Fitting a minibinder to mannose-6-phosphate isomerase

A surface that mixes exposed backbone, charged side chains and nonpolar rings poses an awkward problem: a binder must cover the greasy parts while replacing the water it strips from the polar ones. The site considered here, on mannose-6-phosphate isomerase from Actinomycetes, was such a surface, and the binder was a 92-residue miniprotein. Every structure and effect described here was predicted by computation, and none was measured.

Target sequence: MLEFSERPWGTYQVLHSNAFSQVKEITVKAGARLSYQTHEKRAEHWFITQGPAIVTIDGVTKTLQMGDSVDIAVGVAHRMAAPETNGVTFIEVQTGTYFGEDDIVRLEDDFGRN

Starting binder sequence: VSKRNRKLTIEVNLGGQNRIMEFFATGGKIEKMELYTLKGEKVASDDQVAGLRAKDNVLTIYEKDDYDYEVDISDDAKAKAKAFIALLKADQ

Folding the sequences together gives this model.
């Protein structure tokens, strides 16, 4: 079993990792919201396995169902949220040459970063 | 100069559930967060907290990795969180 992390908002599980990709299964608890962010060195693909999911990409919010997917190009702002009625599960495929946790740009930051 | 210990205790709404969220800080750094039911049962802890932002009745919890998240807060909780943030900045 690769890395698993349990957080107040949900979980992630690394399913596969190599020099060119990472694959994770991510769950988000009903009503929980992850923050809006960008990455400079990787692209992402999201495939919804349990929805509906509330997804914001480049300022446009959509509801995605089980079986729907989206591509998130390098540098494109994105966010996942679960509606209050259900949790969300999705598969995230990261592609690129660097997957370090420091490859994140937060759109606003008050305290604790740099 | 000794490091200061600080604690923030606030009520939040996380995923439609009212919770008590407690942050523990030393020397201007948040060491952990503990999450409780309103009856005082511990439901989670998080030692990955790297920062906080309180704006527009939302508290954003910045994590050491990519998985920052948001909770909803009252005006009272927002004021307490802002005061806590100010103390942590002064402690650094």
């Amino acid at each position: 079993m690769l890395e698993f992390s349990e957080r107040p908002w949900g979980t992630y599980q690394v399913l596969h990792s190599n020099a060119f990709s990472q694959v994770k299964e991510i769950t988000v608890k009903a009503g929980a919201r992850l923050s809006y962010q960008t990455h400079e060195k990787r692209a992402e693909h999201w495939f919804i396995t349990q929805g509906p999911a509330i997804v914001t990409i480049d300022g446009v919010t959509k509801t995605l169902q089980m079986g729907d997917s989206v591509d998130i190009a390098v540098g494109v702002a994105h966010r996942m949220a679960a509606p209050e009625t259900n949790g969300v599960t999705f598969i995230e495929v990261q592609t690129g040459t660097y997957f370090g946790e420091d490859d994140i740009v937060r759109l606003e930051d008050d305290f604790g970063r740099n | 100069v000794s490091k200061r210990n600080r604690k923030l205790t606030i009520e939040v709404n996380l995923g439609g559930q009212n919770r008590i969220m407690e942050f523990f800080a030393t020397g201007g750094k948040i060491e952990k967060m503990e999450l409780y039911t309103l009856k005082g049962e511990k439901v989670a802890s998080d030692d990955q907290v790297a920062g906080l932002r309180a704006k527009d009745n939302v508290l954003t919890i910045y994590e050491k990795d990519d998985y920052d998240y948001e909770v909803d807060i009252s005006d009272d909780a927002k004021a307490k969180a802002k005061a806590f943030i100010a103390l942590l900045k002064a402690d650094q």

In the starting model, the binder's seventh strand paired with the backbone of target Arg33 and Ser35. Acidic binder side chains met the target's arginines, while nonpolar and aromatic ones gathered around target Pro8 and Trp9. The binder's helix rested on target Phe111. This design was the first template, meaning the best design so far, on which the next mutations were made.

The first step, D65Q, made no real difference to predicted binding. In a binder loop, Asp65 had formed a salt bridge with target Arg7 and hydrogen bonds with Tyr12 and Arg106, but lay close to the like charge of Glu101. Glutamine kept only the packing against Glu101. Relief from repulsion may have offset the lost bonds, and the template stayed as it was.

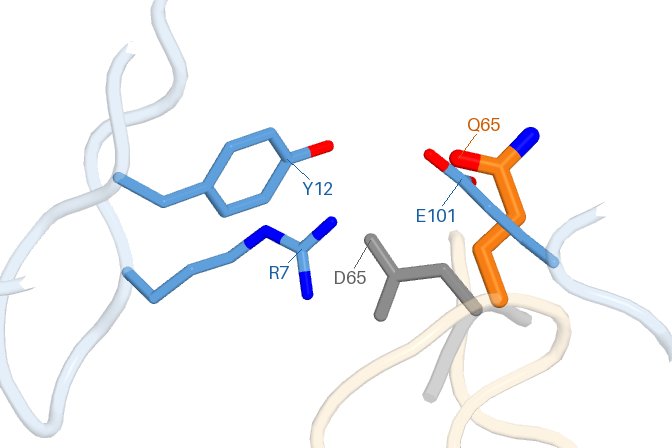
D65Q, with the old side chain in gray, the new one in orange, and target Arg7, Tyr12 and Glu101 in blue. Here and below, any dashes link polar atoms that lie close in one sampled model; the discussion ignores those that don't recur across predictions.

Together, G15L and Y67F seemed to hurt modelled binding. Leucine gave binder loop position 15 packing against target Lys29 and Ala32. On the seventh strand, phenylalanine still lay against target Trp9, Tyr12 and Ile26, but lacked the hydroxyl that had bonded to Lys24. That loss was a possible cost, though neither mutation was tested alone. Both were dropped.

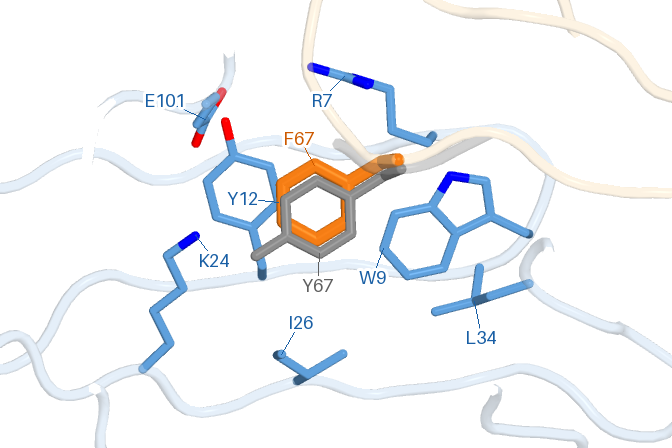
Y67F among target residues including Trp9, Tyr12, Lys24 and Ile26.

Bearing V58L, the binder was predicted to hold the target about as strongly as before. Valine and leucine alike only grazed target Arg33 from the sixth strand, so the extra carbon probably had little to cover. A hydrogen bond appeared between binder Lys89 and the backbone of target Asp110, but the template kept valine.

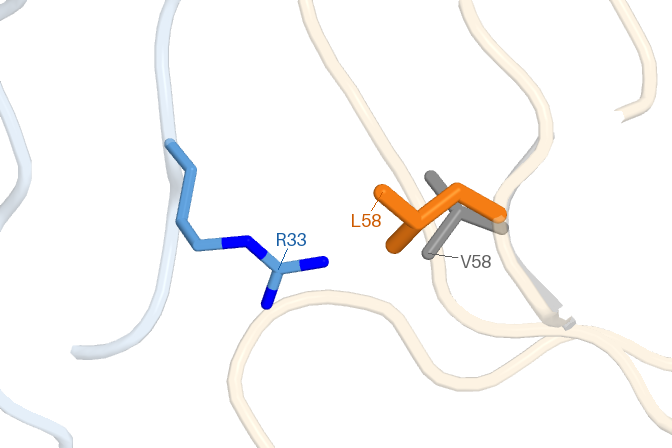
V58L beside target Arg33.

Y67H left computed binding essentially unchanged. Histidine preserved the tyrosine's packing on target Trp9 and Tyr12 and its hydrogen bond to Lys24, and it leaned on Lys24 in place of Ile26. A smaller ring with a polar edge could apparently do much the same job, although it was not adopted.

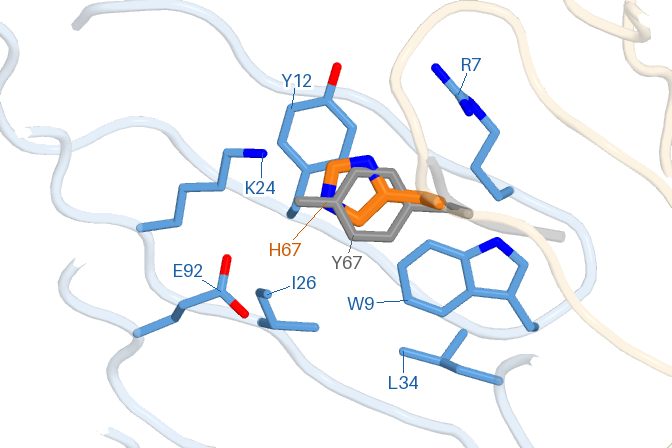
Y67H with target Trp9, Tyr12, Lys24, Ile26 and their neighbours.

K64W looked neutral in the prediction. The binder's loop lysine had scarcely reached target Glu101, whereas tryptophan lay against target Arg113, as aromatic rings often do with arginine. Meanwhile binder Asp66 lost its salt bridge to target Arg42, perhaps cancelling any gain. Lysine stayed.

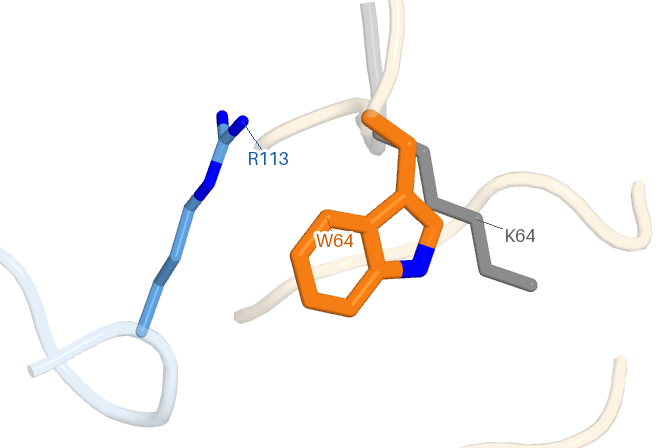
K64W next to target Arg113.

With Q48E and Y67F, the binder had about the same expected affinity, and neither was kept. Glutamate at loop position 48 still rested on target Arg7 but brought negative charge near Glu101. Binder Phe67 kept its ring packing while losing the hydrogen bonds to target Lys24 and Trp9. The tyrosine hydroxyl thus appeared dispensable, at least in this pairing.

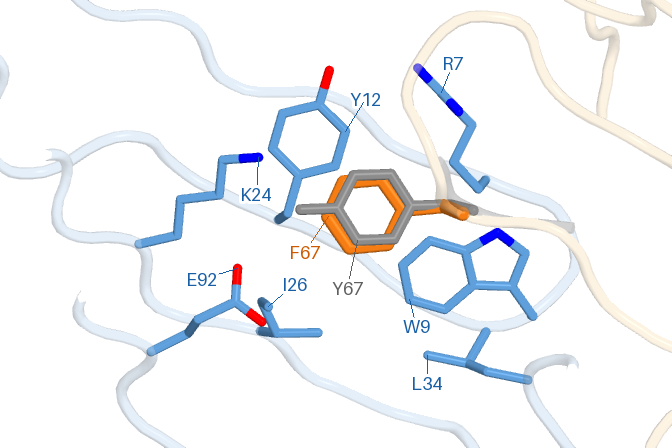
Y67F surrounded by target residues including Arg7, Trp9, Tyr12 and Lys24.

Y62A had little effect on predicted binding and was set aside. From the sixth strand, tyrosine had touched target Arg106 and Asp109 and bonded to the backbone of Glu108, while alanine merely brushed Asp109. Other contacts rearranged, including a new backbone hydrogen bond between binder Leu52 and target Asp110. Either these compensated, or the tyrosine had contributed less than its contacts suggested.

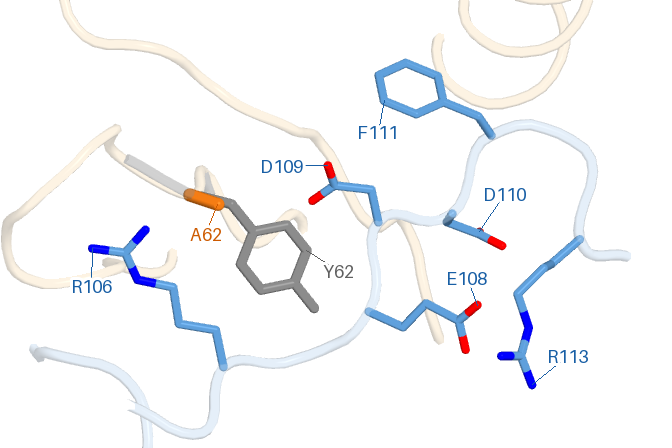
Y62A near target Arg106, Glu108, Asp109 and Asp110.

The pair D46W and R53K appeared to weaken binding in the model and was discarded. On the fifth strand, lysine stayed against target Glu108 and Asp110 but lost arginine's salt bridges to them. On the fourth, tryptophan contacted target Arg7 where aspartate had contacted Pro8, and binder Gln48 lost touch with Arg7. Either mutation could have been responsible, but conserving a charge had clearly not conserved its pairing.

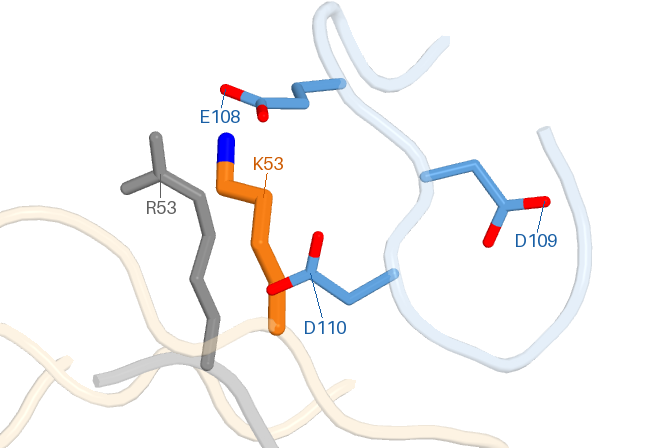
R53K facing target Glu108, Asp109 and Asp110.

Carrying K89H, the binder kept roughly its predicted strength. Histidine sat on target Phe111 from the helix, as lysine had. The hydrocarbon stem of a lysine can cover an aromatic ring, which may explain why histidine offered nothing extra. The template was unchanged.

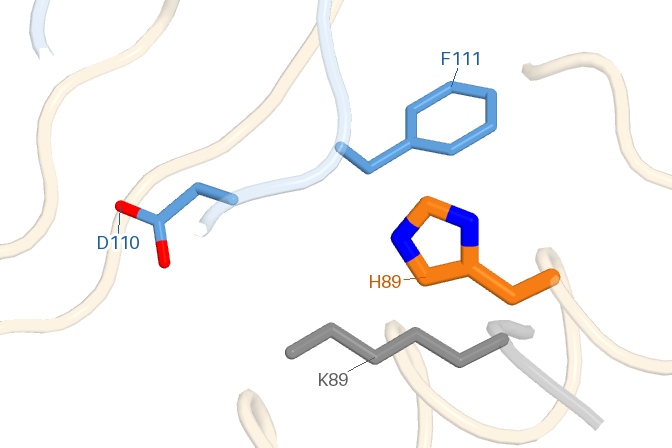
K89H beside target Asp110 and Phe111.

Y67E with L88M made predicted binding worse, and the pair was rejected. The binder could not be placed reliably, so its new contacts were unknown. Previously, binder Tyr67 had nestled against target Trp9, Tyr12 and Ile26, and Leu88 on the helix against target Phe111. Since histidine and phenylalanine had each been tolerated at position 67 in some setting, swapping a ring for a carboxylate was a plausible cause, though methionine could not be cleared.

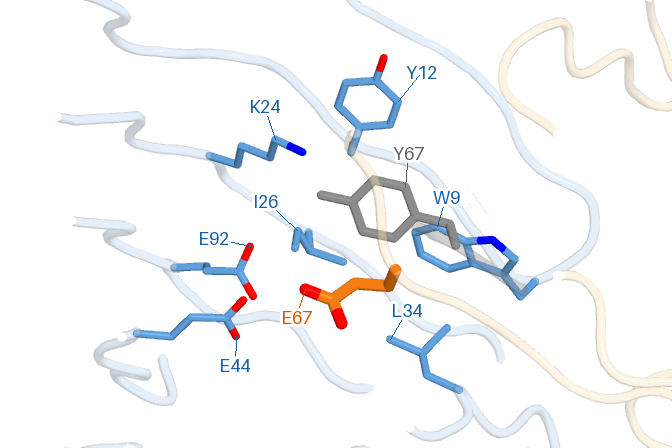
Y67E with target residues including Trp9, Tyr12, Lys24 and Ile26.

L14F seemed to help, raising the computed affinity. Leucine on the first strand had contacted only target Pro8, whereas phenylalanine also reached Trp9 and Ala32. Binder Ala44 came onto target Pro8 as well, and binder Glu63 gained packing on target Arg7 and a hydrogen bond to Trp9. The broad, flat ring probably covered this nonpolar patch more completely. This design became the template.

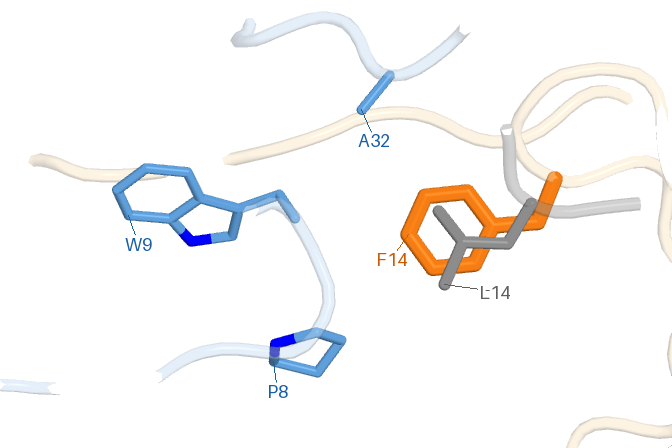
L14F with target Pro8, Trp9 and Ala32.

Bearing D65Q, the new template was predicted to bind with much the same strength. Glutamine again gave up the bonds to target Arg7, Tyr12 and Arg106, while the backbone of binder Asp66 picked up a hydrogen bond to target Arg7. Aspartate was retained, but a neutral result on both templates suggested that its salt bridge was not essential.

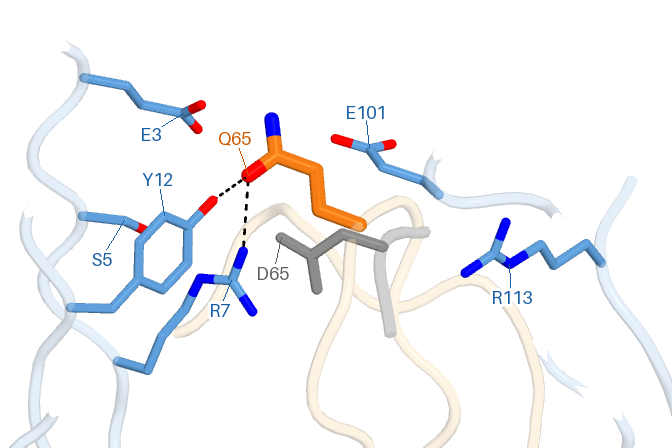
D65Q among target residues including Arg7, Tyr12 and Glu101.

E63L with Y69E made modelled binding far worse, and no trustworthy arrangement of the complex emerged. In the template, Glu63 on the sixth strand had paired with the charge of target Arg7 and hydrogen-bonded to Trp9, while Tyr69 on the seventh had covered target Pro8 and Trp9. Leucine could supply neither polar bond, and glutamate would have put a charge against nonpolar rings. Either mismatch, or both, might explain the large drop. Neither mutation went forward.

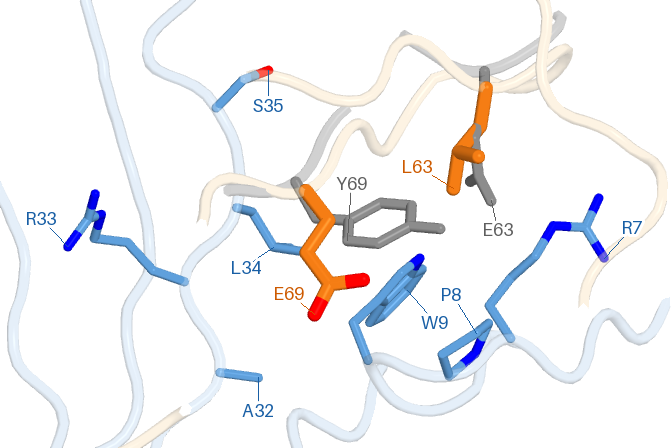
E63L and Y69E with target Arg7, Pro8, Trp9 and nearby residues.

Y62R looked beneficial for predicted binding and entered the template. The binder shifted on the target, and position 62 exchanged packing on target Arg106 and Asp109 for Gln37 and Phe111. Binder Arg53 and Thr60 also reached target Phe111, and binder Ile30 met target Leu107. Since alanine had been neutral on the earlier template, the gain probably came from arginine's reach and this new seating. It came despite the nearby positive charge of target Arg106 and the loss of binder backbone bonds to that residue.

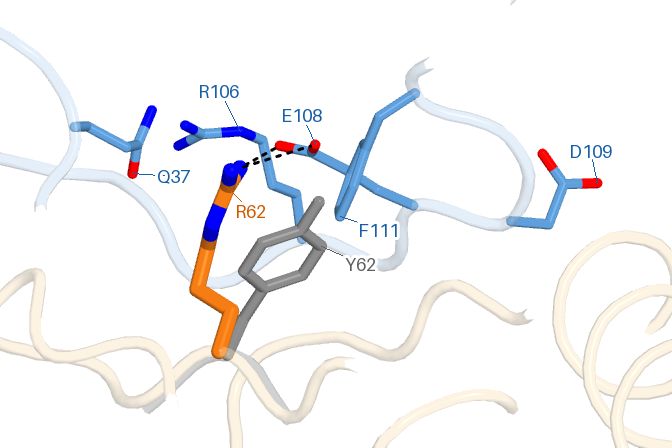
Y62R near target Gln37, Arg106, Asp109 and Phe111.

With E70D, the binder was expected to bind less strongly. Glutamate on the seventh strand had formed salt bridges with target Arg33 and Arg79. Aspartate kept the backbone pairing and the bridge to Arg33, and even added a hydrogen bond to target Ser35, but no longer bridged to Arg79. Being one carbon shorter apparently cost more than the new bond repaid, so glutamate remained.

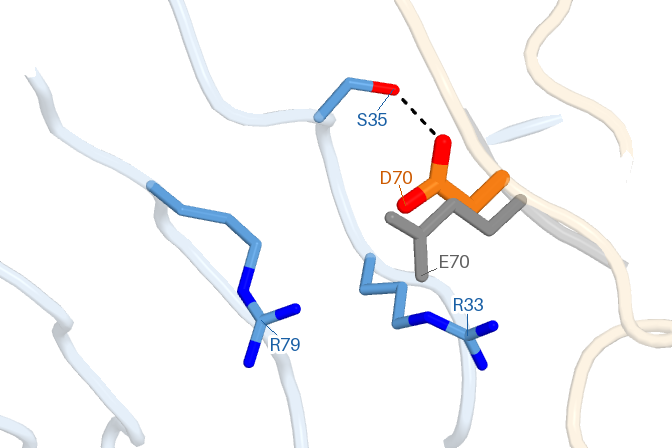
E70D opposite target Arg33, Ser35 and Arg79.

N13Y with G15L improved predicted binding, and both were carried forward. Asparagine on the first strand had lacked a consistent partner, whereas tyrosine lay against target Glu84 and hydrogen-bonded to it. Leucine settled on target Lys29 and Ala32, where glycine had only skimmed the surface. G15L had made the same contacts in the unfavourable pairing with Y67F, so its own contribution was uncertain and the credit belonged to the pair.

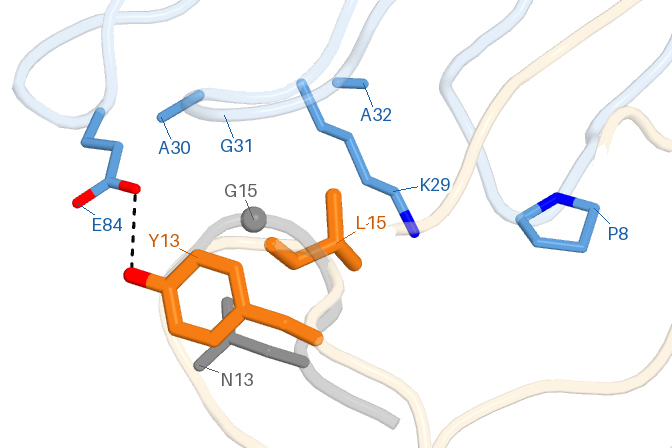
N13Y and G15L with target residues including Lys29, Ala32 and Glu84.

V71Q seemed to harm computed binding and was not kept. Both side chains made only glancing contact with target Arg33, and binder Glu70 gained packing on that arginine, so the contacts did not explain the result. Valine favours strand conformations and may have helped to steady the seventh strand.

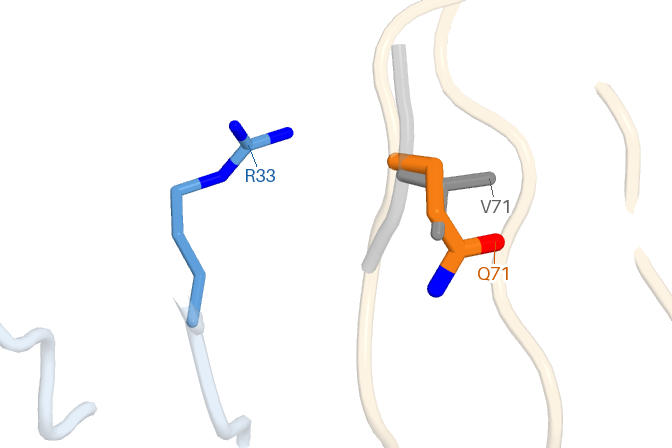
V71Q beside target Arg33.

Bearing A50K, the binder showed no appreciable change in predicted strength. Neither residue at this fifth-strand position had a lasting contact with the target, so the added charge presumably found no partner. Binder Asp68 gained packing on target Ser35, but alanine stayed in the template.

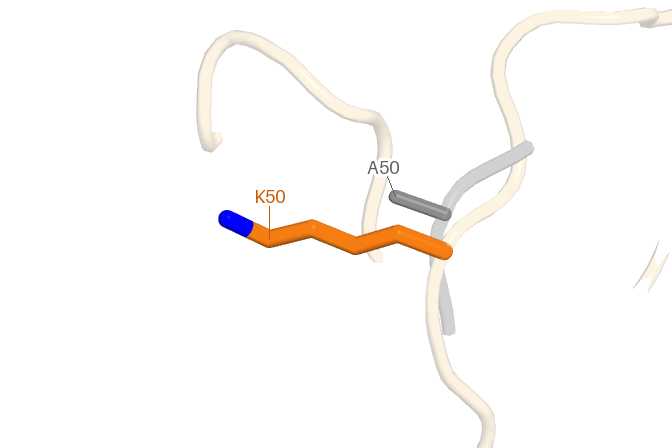
A50K, with no target residue near enough to be drawn.

The best design overall carried N13Y, L14F, G15L and Y62R. It was predicted to bind far better than the starting design, and its interface was modelled with confidence.

Final binder sequence: VSKRNRKLTIEVYFLGQNRIMEFFATGGKIEKMELYTLKGEKVASDDQVAGLRAKDNVLTIREKDDYDYEVDISDDAKAKAKAFIALLKADQ

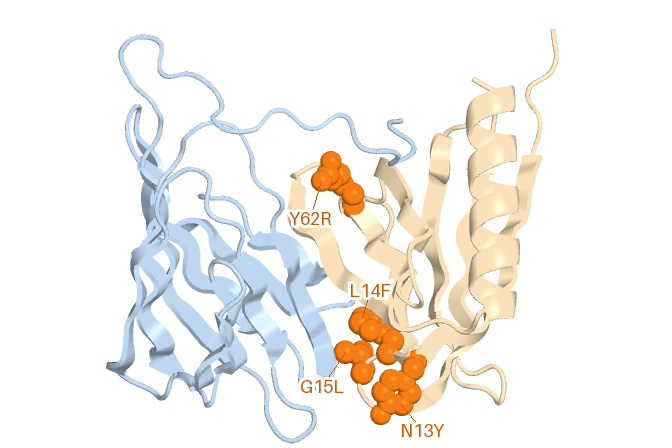
The whole final complex, with the target in pale blue, the binder in pale orange and the side chains that differ from the start as orange spheres.

Taken together, the predictions favoured a binder that paired its backbone at Asp68 and Glu70 with target Ser35 and Arg33, and offered acids to the target's arginines. Binder position 70 did better with glutamate, long enough to reach target Arg79, while binder Asp72 and Glu63 met target Arg33 and Arg7 respectively. Around target Pro8, Trp9 and Tyr12, the preferred design used rings: phenylalanine at binder position 14, tyrosine at 69, and tyrosine at 67, where histidine had served about equally well. The models also favoured arginine at binder position 62, joining Arg53 and Thr60 around target Phe111, and the binder's Tyr13 and Leu15 together, against target Glu84, Lys29 and Ala32.

The substitutions tried at binder positions 50, 58, 64, 65 and 89 made little computed difference. The predictions argued against shortening binder Glu70 or replacing Val71 with glutamine. With less certainty, because the mutations came in pairs, they also argued against putting acids in place of the rings at 67 and 69, adding bulk at 46, or giving up the salt bridges of binder Arg53 and Glu63.